# Fitting a nanobody to a helix and loop

A surface that mixes greasy side chains with polar groups poses a double problem: a binder must cover the hydrophobic patches while replacing the hydrogen bonds that their neighbours made with water. This site on the RNA 2',3'-cyclic phosphodiesterase from Shewanella was such a surface, built mainly from a helical stretch and the loop after it. All structures and binding outcomes here were predicted by computer, and none was measured in an assay.

Target sequence: MKKRLFLGFSPDTEQIQSLLRLQSALPGPCNPVPPTNLHMTLAFLGPLSQAQQQQLIQSLNQMDKPSFSVTLDKLCLWQKPRILCLTGAPSDAALKQMAIQTQLMAAHLGLHQSEYDYQPHITLCRKAYILPQHIKVPALTLKPTQLHLYHSHNPGDGVRYRILKSWPLDKA

Starting nanobody: QVQLQESGGGLVQAGGSLRLSCAASGNIKTIKAQGWYRQAPGKEREFVAGIQGSDKAQADSVKGRFTISRDNAKNTVYLQMNSLKPEDTAVYYCAATMKNTTGLYWGQGTQVTVSS

Here is the predicted structure of the unmutated complex.
């Protein structure tokens, strides 16, 4: 049975509250991401067989996981997936290193390759068609302590993310 | 289609240096990320270094000793290997990803042997 997986990082409790306030200020219509699903994406992987999941986890166990800091301070509408995101520049070398390595790792396992260069982001809303122009956008600085492997599934009442495995990032 | 051709492998004494090259030809405009992997006898193929645009990654075991770089005019990626150790002995493979595809494209590999 294939599972839809992705890699990412969790905002802390205070940052989730800031994201909820931002979501409440957005014009509609769009589908806001629930607080339990808010995350910063590192890599979308797509459907993985159980054998691919095991190979991925072995590769992630061995991957260098340096700590980083990233500031997300810009709203962006990604038209093809129709999502509104809070984004930022990927200026931290450790974050860029992990993004390149997970892209190559995914390709080595035969997994899906993004057509776009990595841009750190938190998806705020789905089915979004309008980029707001007069909204005060907070600057959100993330310093996560763990990398998470997420399972995306829909038990019938909406998409839910479940953490399958976590790895600590190296100390700063 | 993309073709990758490695060169620059050989025999070197510990503490020495080698520079590996990976020339890309064919549909090179669709290349997204490039990298180097290595495989020692009896071991799995492992990541060494990667590059996309100006951004670089390297495995912890080679940090400070190996440097990946790219010459866009020659469509060639390099791996500069300094302070070589016997444990660096392996076949080194160039690899690339392509936009909107799955998997890695591989070169044929080049042998690096580090004698003590």
């Amino acid at each position: 049975m294939k599972k839809r997986l992705f890699l990412g990082f969790s905002p802390d409790t205070e940052q989730i509250q800031s994201l909820l306030r931002l979501q409440s200020a957005l014009p509609g219509p769009c589908n806001p991401v629930p607080p339990t699903n808010l995350h910063m994406t590192l890599a979308f992987l797509g459907p993985l067989s159980q054998a691919q999941q095991q190979q991925l986890i072995q590769s992630l166990n061995q991957m260098d996981k340096p700590s980083f800091s990233v500031t997300l301070d810009k709203l962006c509408l990604w038209q093809k997936p129709r999502i509104l995101c809070l984004t930022g520049a990927p200026s931290d070398a450790a974050l860029k290193q992990m993004a390149i390595q997970t892209q190559l790792m995914a390709a080595h396992l035969g997994l899906h390759q993004s057509e776009y260069d990595y841009q750190p982001h938190i998806t705020l809303c789905r089915k979004a068609y309008i980029l707001p122009q007069h909204i005060k956008v907070p600057a959100l600085t993330l310093k996560p302590t763990q990398l998470h492997l997420y399972h995306s599934h829909n038990p019938g009442d909406g998409v839910r993310y479940r953490i399958l495995k976590s790895w600590p990032l190296d100390k700063a | 289609q993309v073709q990758l051709q490695e060169s620059g492998g050989g025999l070197v004494q510990a503490g020495g240096s080698l520079r590996l090259s990976c020339a890309a030809s064919g549909n090179i405009k669709t290349i997204k990320a490039q990298g180097w992997y290595r495989q020692a006898p009896g071991k799995e193929r492992e990541f060494v270094a990667g590059i996309q645009g100006s951004d670089k990654a390297q495995a912890d075991s080679v940090k400070g000793r190996f440097t990946i770089s790219r010459d866009n005019a020659k469509n060639t990626v390099y791996l500069q290997m300094n302070s070589l150790k016997p444990e660096d002995t392996a076949v080194y493979y160039c690899a690339a990803t392509m936009k909107n595809t799955t998997g890695l494209y591989w070169g044929q590999g080049t042998q690096v042997t580090v004698s003590s």

Residues are numbered sequentially along each chain, without an antibody numbering scheme. Each round made one substitution in the parent sequence, meaning the best design up to that point.

## The helical face and the CDR1 contact

In round 1, predicted affinity for the target fell sharply after L104Y in the binder's CDR3. The leucine had rested against target A107 and H108, whereas the tyrosine variant could not be placed reliably. A larger, rigid ring probably did not fit against the helix, and leucine stayed.

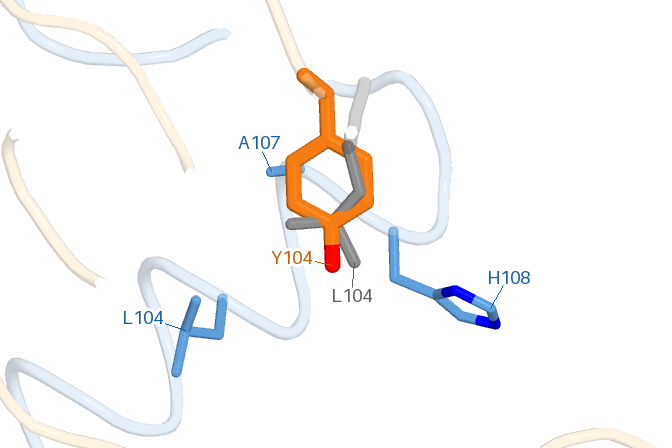
Binder L104Y near target L104, A107 and H108, with the old side chain gray, the new one orange and the target residues blue. Only one of the repeated predictions is pictured each time, with dashes for its possible hydrogen bonds; the text goes by what most predictions agree on, which may be fewer bonds.

With A57F made in CDR2 in round 2, binding was likely to be far poorer. The alanine had touched target Q97, and with phenylalanine no dependable arrangement of the complex emerged. The ring may have needed more room than the helix allowed, and the parent sequence stood.

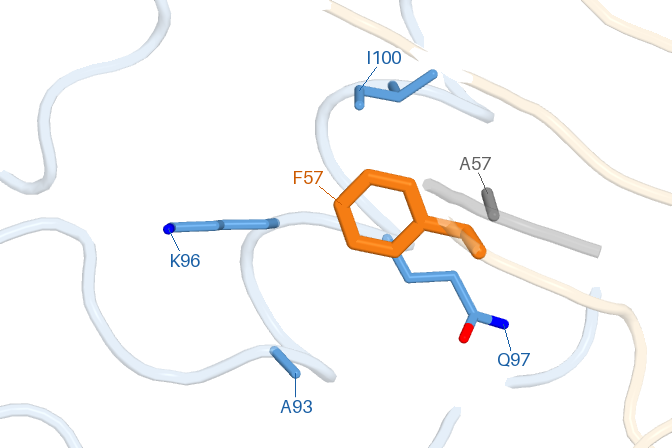
Binder A57F beside target A93, K96, Q97 and I100.

After K32L in CDR1, in round 3, the binder was predicted to hold the target more loosely than the parent sequence did. The lysine had lain against target Q103 and hydrogen-bonded to the backbone of S114 and Y116. Leucine, whose side chain cannot donate a hydrogen bond, only grazed target Q103, S114 and E115. Losing this polar anchor plausibly explained the decline, and lysine was kept.

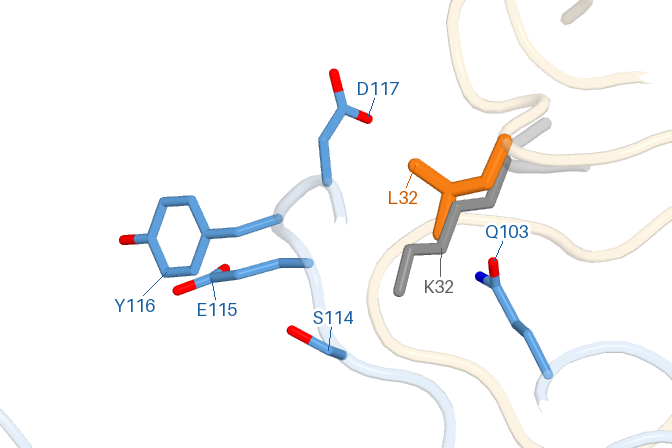
Binder K32L with target Q103, S114, E115, Y116 and D117.

## CDR3 along the target loop

Once T102R was introduced into CDR3 in round 4, the binder was expected to bind more tightly. Threonine and arginine both leaned on target L111 and H112, so the contacts did not explain the gain. Arginine's longer chain may have covered them better, but no new salt bridge appeared. T102R entered the parent sequence.

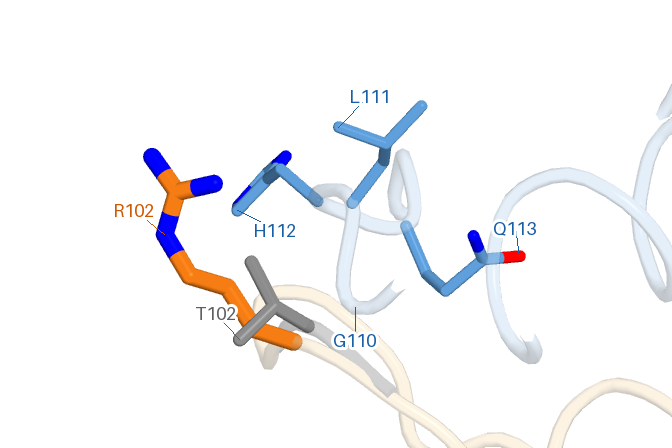
Binder T102R beside target G110, L111, H112 and Q113.

In round 5, computed affinity was reduced after N100G in CDR3. The asparagine had paired its backbone with that of target Q113 and hydrogen-bonded to E115, while glycine kept no lasting contact. Binder T97 and T101 also lost their contacts with target Q113, and binder K99 left target E115. Glycine's flexibility probably loosened the whole segment, and the substitution was dropped.

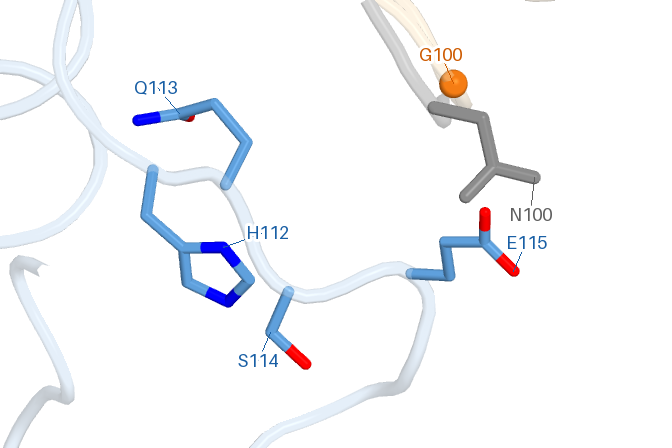
Binder N100G with target H112, Q113, S114 and E115.

With G103R made in CDR3 in round 6, binding was predicted to be much poorer. The glycine had formed a main-chain hydrogen bond with target L111, but arginine merely brushed target A107 and Q113. Binder N100 and T101 lost their backbone bonds to target Q113, and binder T97 lost its packing there. Having no side chain may have let glycine bring the backbones together, and it was retained.

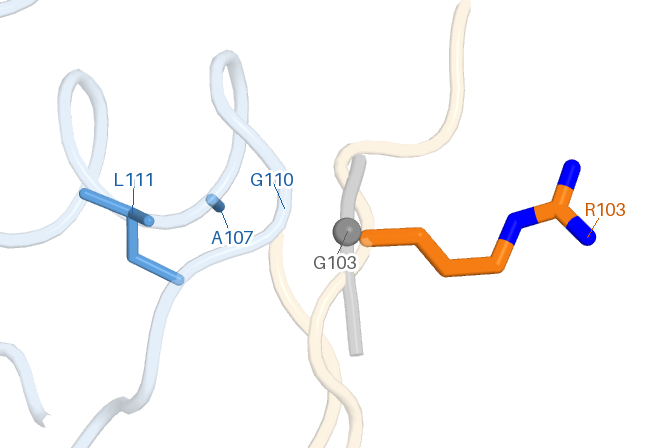
Binder G103R near target A107, G110 and L111.

## The CDR1 and CDR2 contacts

After K32L in round 7, now in the parent sequence carrying R102, the modelled binder held the target more loosely. Lysine's packing against target Q103 and S114 and its bonds to the S114 and Y116 backbone gave way to a leucine contact with E115. Hydrogen bonds also vanished from binder Q52 to target D117 and from binder N100 to target Q113 and E115, while binder D60 approached the similarly charged target D170. The lysine seemed to support a wider polar network, and it stayed.

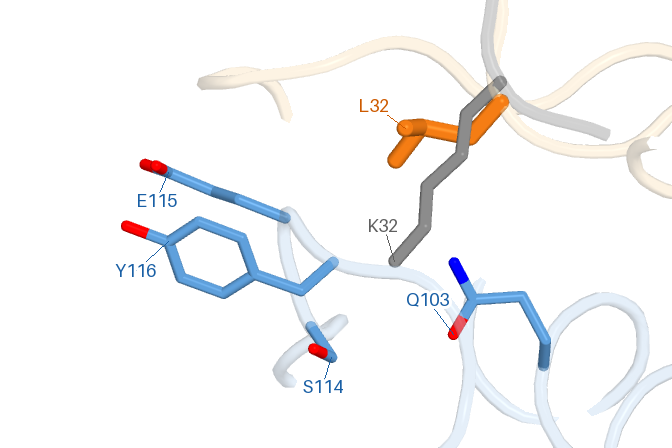
Binder K32L beside target Q103, S114, E115 and Y116.

Once A57V was placed in CDR2 in round 8, the binder was predicted to bind more tightly. In this parent sequence alanine touched target Q97 and I100, as did valine, whose extra methyl groups probably filled the space better. Elsewhere, target Q103 gained a hydrogen bond from binder T97 and lost its packing with binder K32. A57V was carried forward with T102R.

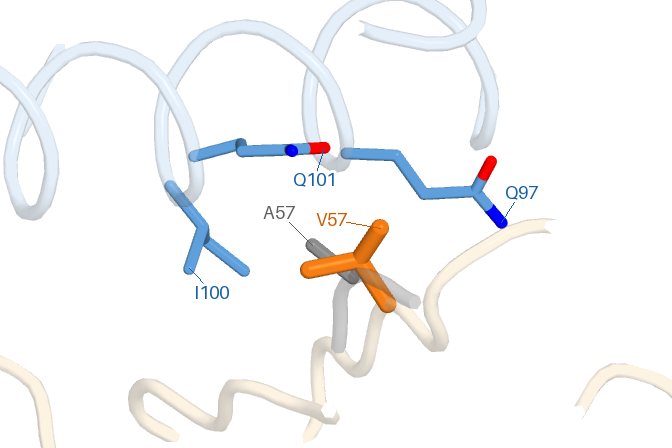
Binder A57V with target Q97, I100 and Q101.

In round 9, predicted affinity was greatly reduced after D55L in CDR2. The aspartate had formed a salt bridge with target K96. Leucine lay against target K96 and I100 but could not pair with the charge, and binder Q52 and T97 lost their hydrogen bonds to target Q103. Hydrophobic contact was apparently a poor exchange for the ion pair, so aspartate remained.

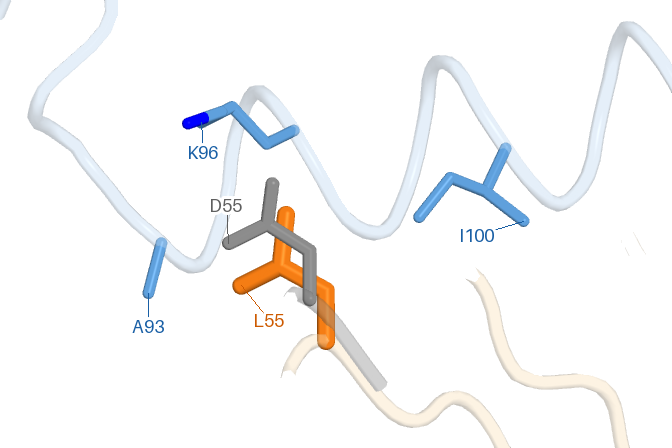
Binder D55L near target A93, K96 and I100.

## Backbone and side chains in CDR3 and CDR2

With G103R made in round 10, this time alongside V57, binding was expected to be far poorer. Glycine had bonded to the backbone of target L111, whereas the arginine variant had no trustworthy position on the target. This again suggested little tolerance for bulk there, and the parent sequence was unchanged.

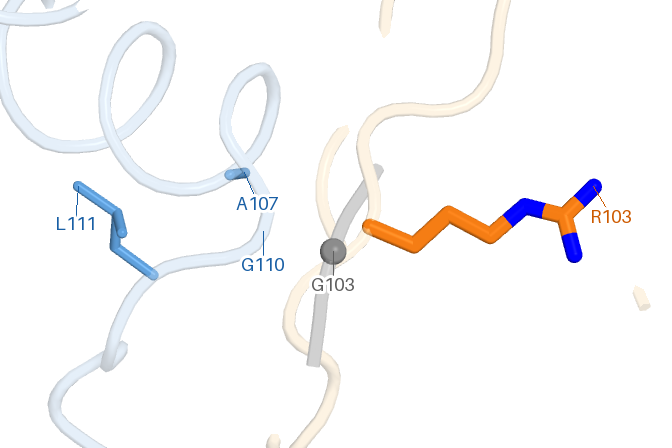
Binder G103R with target A107, G110 and L111.

After V57I in round 11, the binder's computed grip was looser than that of the parent sequence. Valine had contacted target Q97 and I100, while isoleucine contacted Q97 and Q101. The backbone of binder K56 gained a hydrogen bond to target Q97, and binder D60 came against target D64, another acid. One extra carbon seemed enough to shift the fit away from hydrophobic I100. Valine was kept.

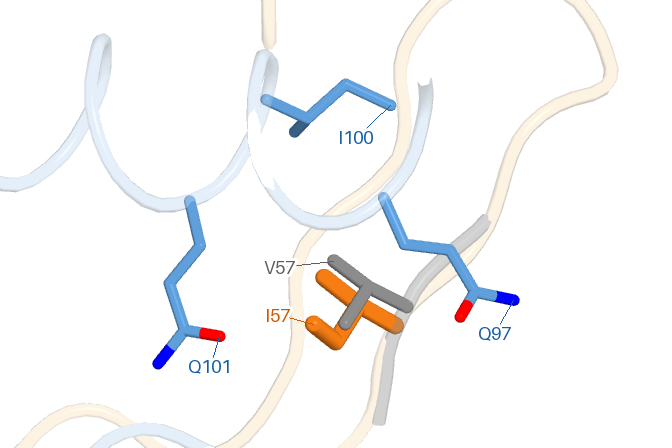
Binder V57I beside target Q97, I100 and Q101.

Once R102P was introduced in round 12, the binder was predicted to bind much more loosely. Arginine's packing against target L111 and H112 was replaced by glancing contacts with G110, L111 and Q113. Proline restricts the backbone and lacks an amide hydrogen, which probably ill suited a segment lying along the target's main chain. Arginine stayed.

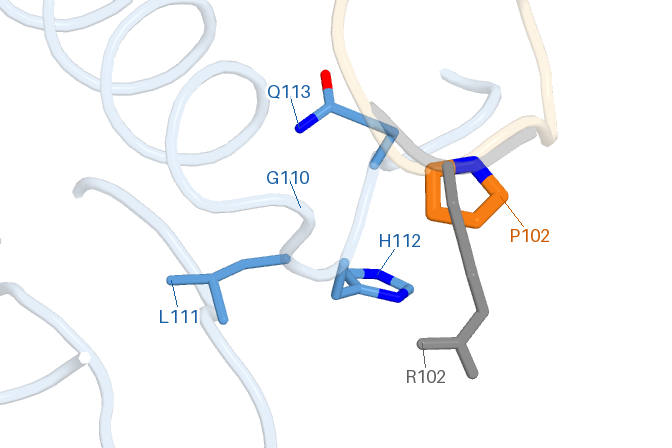
Binder R102P near target G110, L111, H112 and Q113.

In round 13, modelled affinity dropped steeply after V57N. Valine had sat against target Q97 and I100, but the placement of the asparagine variant was uncertain. Because the two side chains are similar in size, the likelier problem was a polar amide facing target I100. The substitution was discarded.

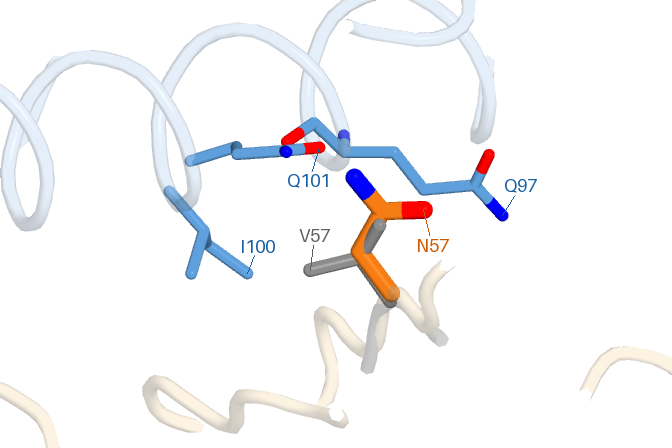
Binder V57N, laid onto the earlier design's pose, with target Q97, I100 and Q101.

With T101N made in CDR3 in round 14, binding was likely to be much poorer in the predicted complex. Threonine had shared a backbone hydrogen bond with target Q113, and the variant yielded no reliable binding geometry. Asparagine could in principle make the same bond, so the contacts left this result unexplained. Threonine, whose branched side chain may have helped shape the loop, was retained.

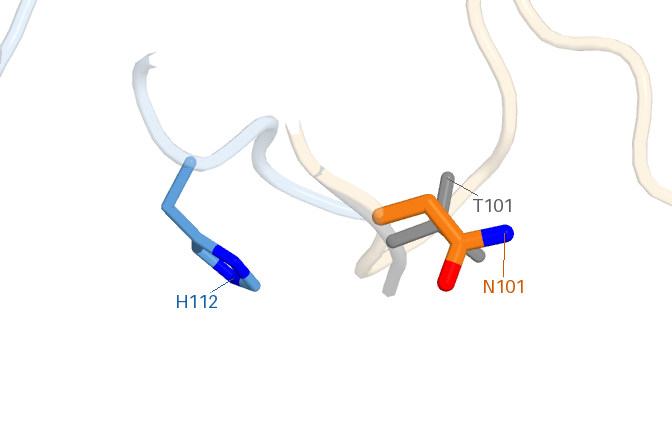
Binder T101N beside target H112.

After T97A in CDR3, in round 15, the binder was predicted to hold the target more tightly than the parent sequence did. Alanine kept the contact with target Q113 but gave up the hydrogen bond to Q103. Binder K32 gained a hydrogen bond to target S114, and binder N100 gained one to the backbone of target E115. Meanwhile, binder F47 left target L104 and binder Q52 lost its bond to target D117. The smaller residue may have let the loops settle more favorably, and T97A was kept.

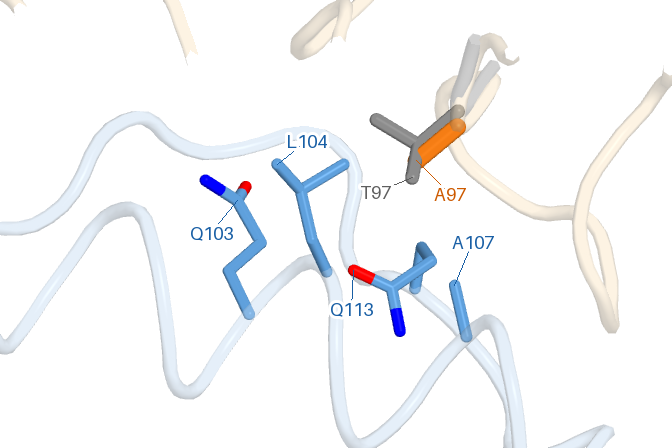
Binder T97A with target Q103, L104, A107 and Q113.

## The interface as a whole

The best design combined A57V, T97A and T102R, and was predicted to bind far better than the starting nanobody.

Final sequence: QVQLQESGGGLVQAGGSLRLSCAASGNIKTIKAQGWYRQAPGKEREFVAGIQGSDKVQADSVKGRFTISRDNAKNTVYLQMNSLKPEDTAVYYCAAAMKNTRGLYWGQGTQVTVSS

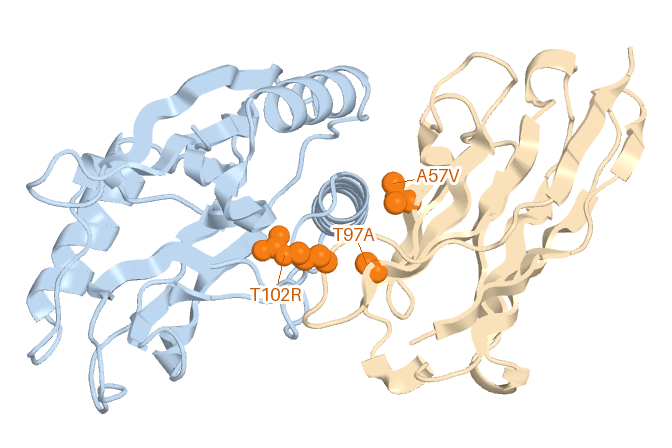
The final complex, with the target pale blue, the binder pale orange and the side chains that differ from the start as orange spheres.

Along the target loop, the predictions favored backbone pairing: binder N100 and T101 with target Q113, and binder G103 with target L111. They preferred arginine at binder position 102, a small alanine at 97, and a hydrogen-bond donor, lysine, at 32.

On the helical face, they favored an acid at binder position 55 opposite target K96, a compact hydrophobic valine at 57 against target Q97 and I100, and leucine at 104 against target A107 and H108. Binder Y37, F47, Q52 and W106 also met this face, and binder K63 paired with target D64, but these were never varied.

The predictions argued against aromatic bulk at binder positions 57 and 104, isoleucine or asparagine at 57, and leucine in place of the charged residues at 32 and 55. They also disfavored substitutions likely to disturb the CDR3 backbone: glycine at 100, asparagine at 101, proline at 102 and arginine at 103.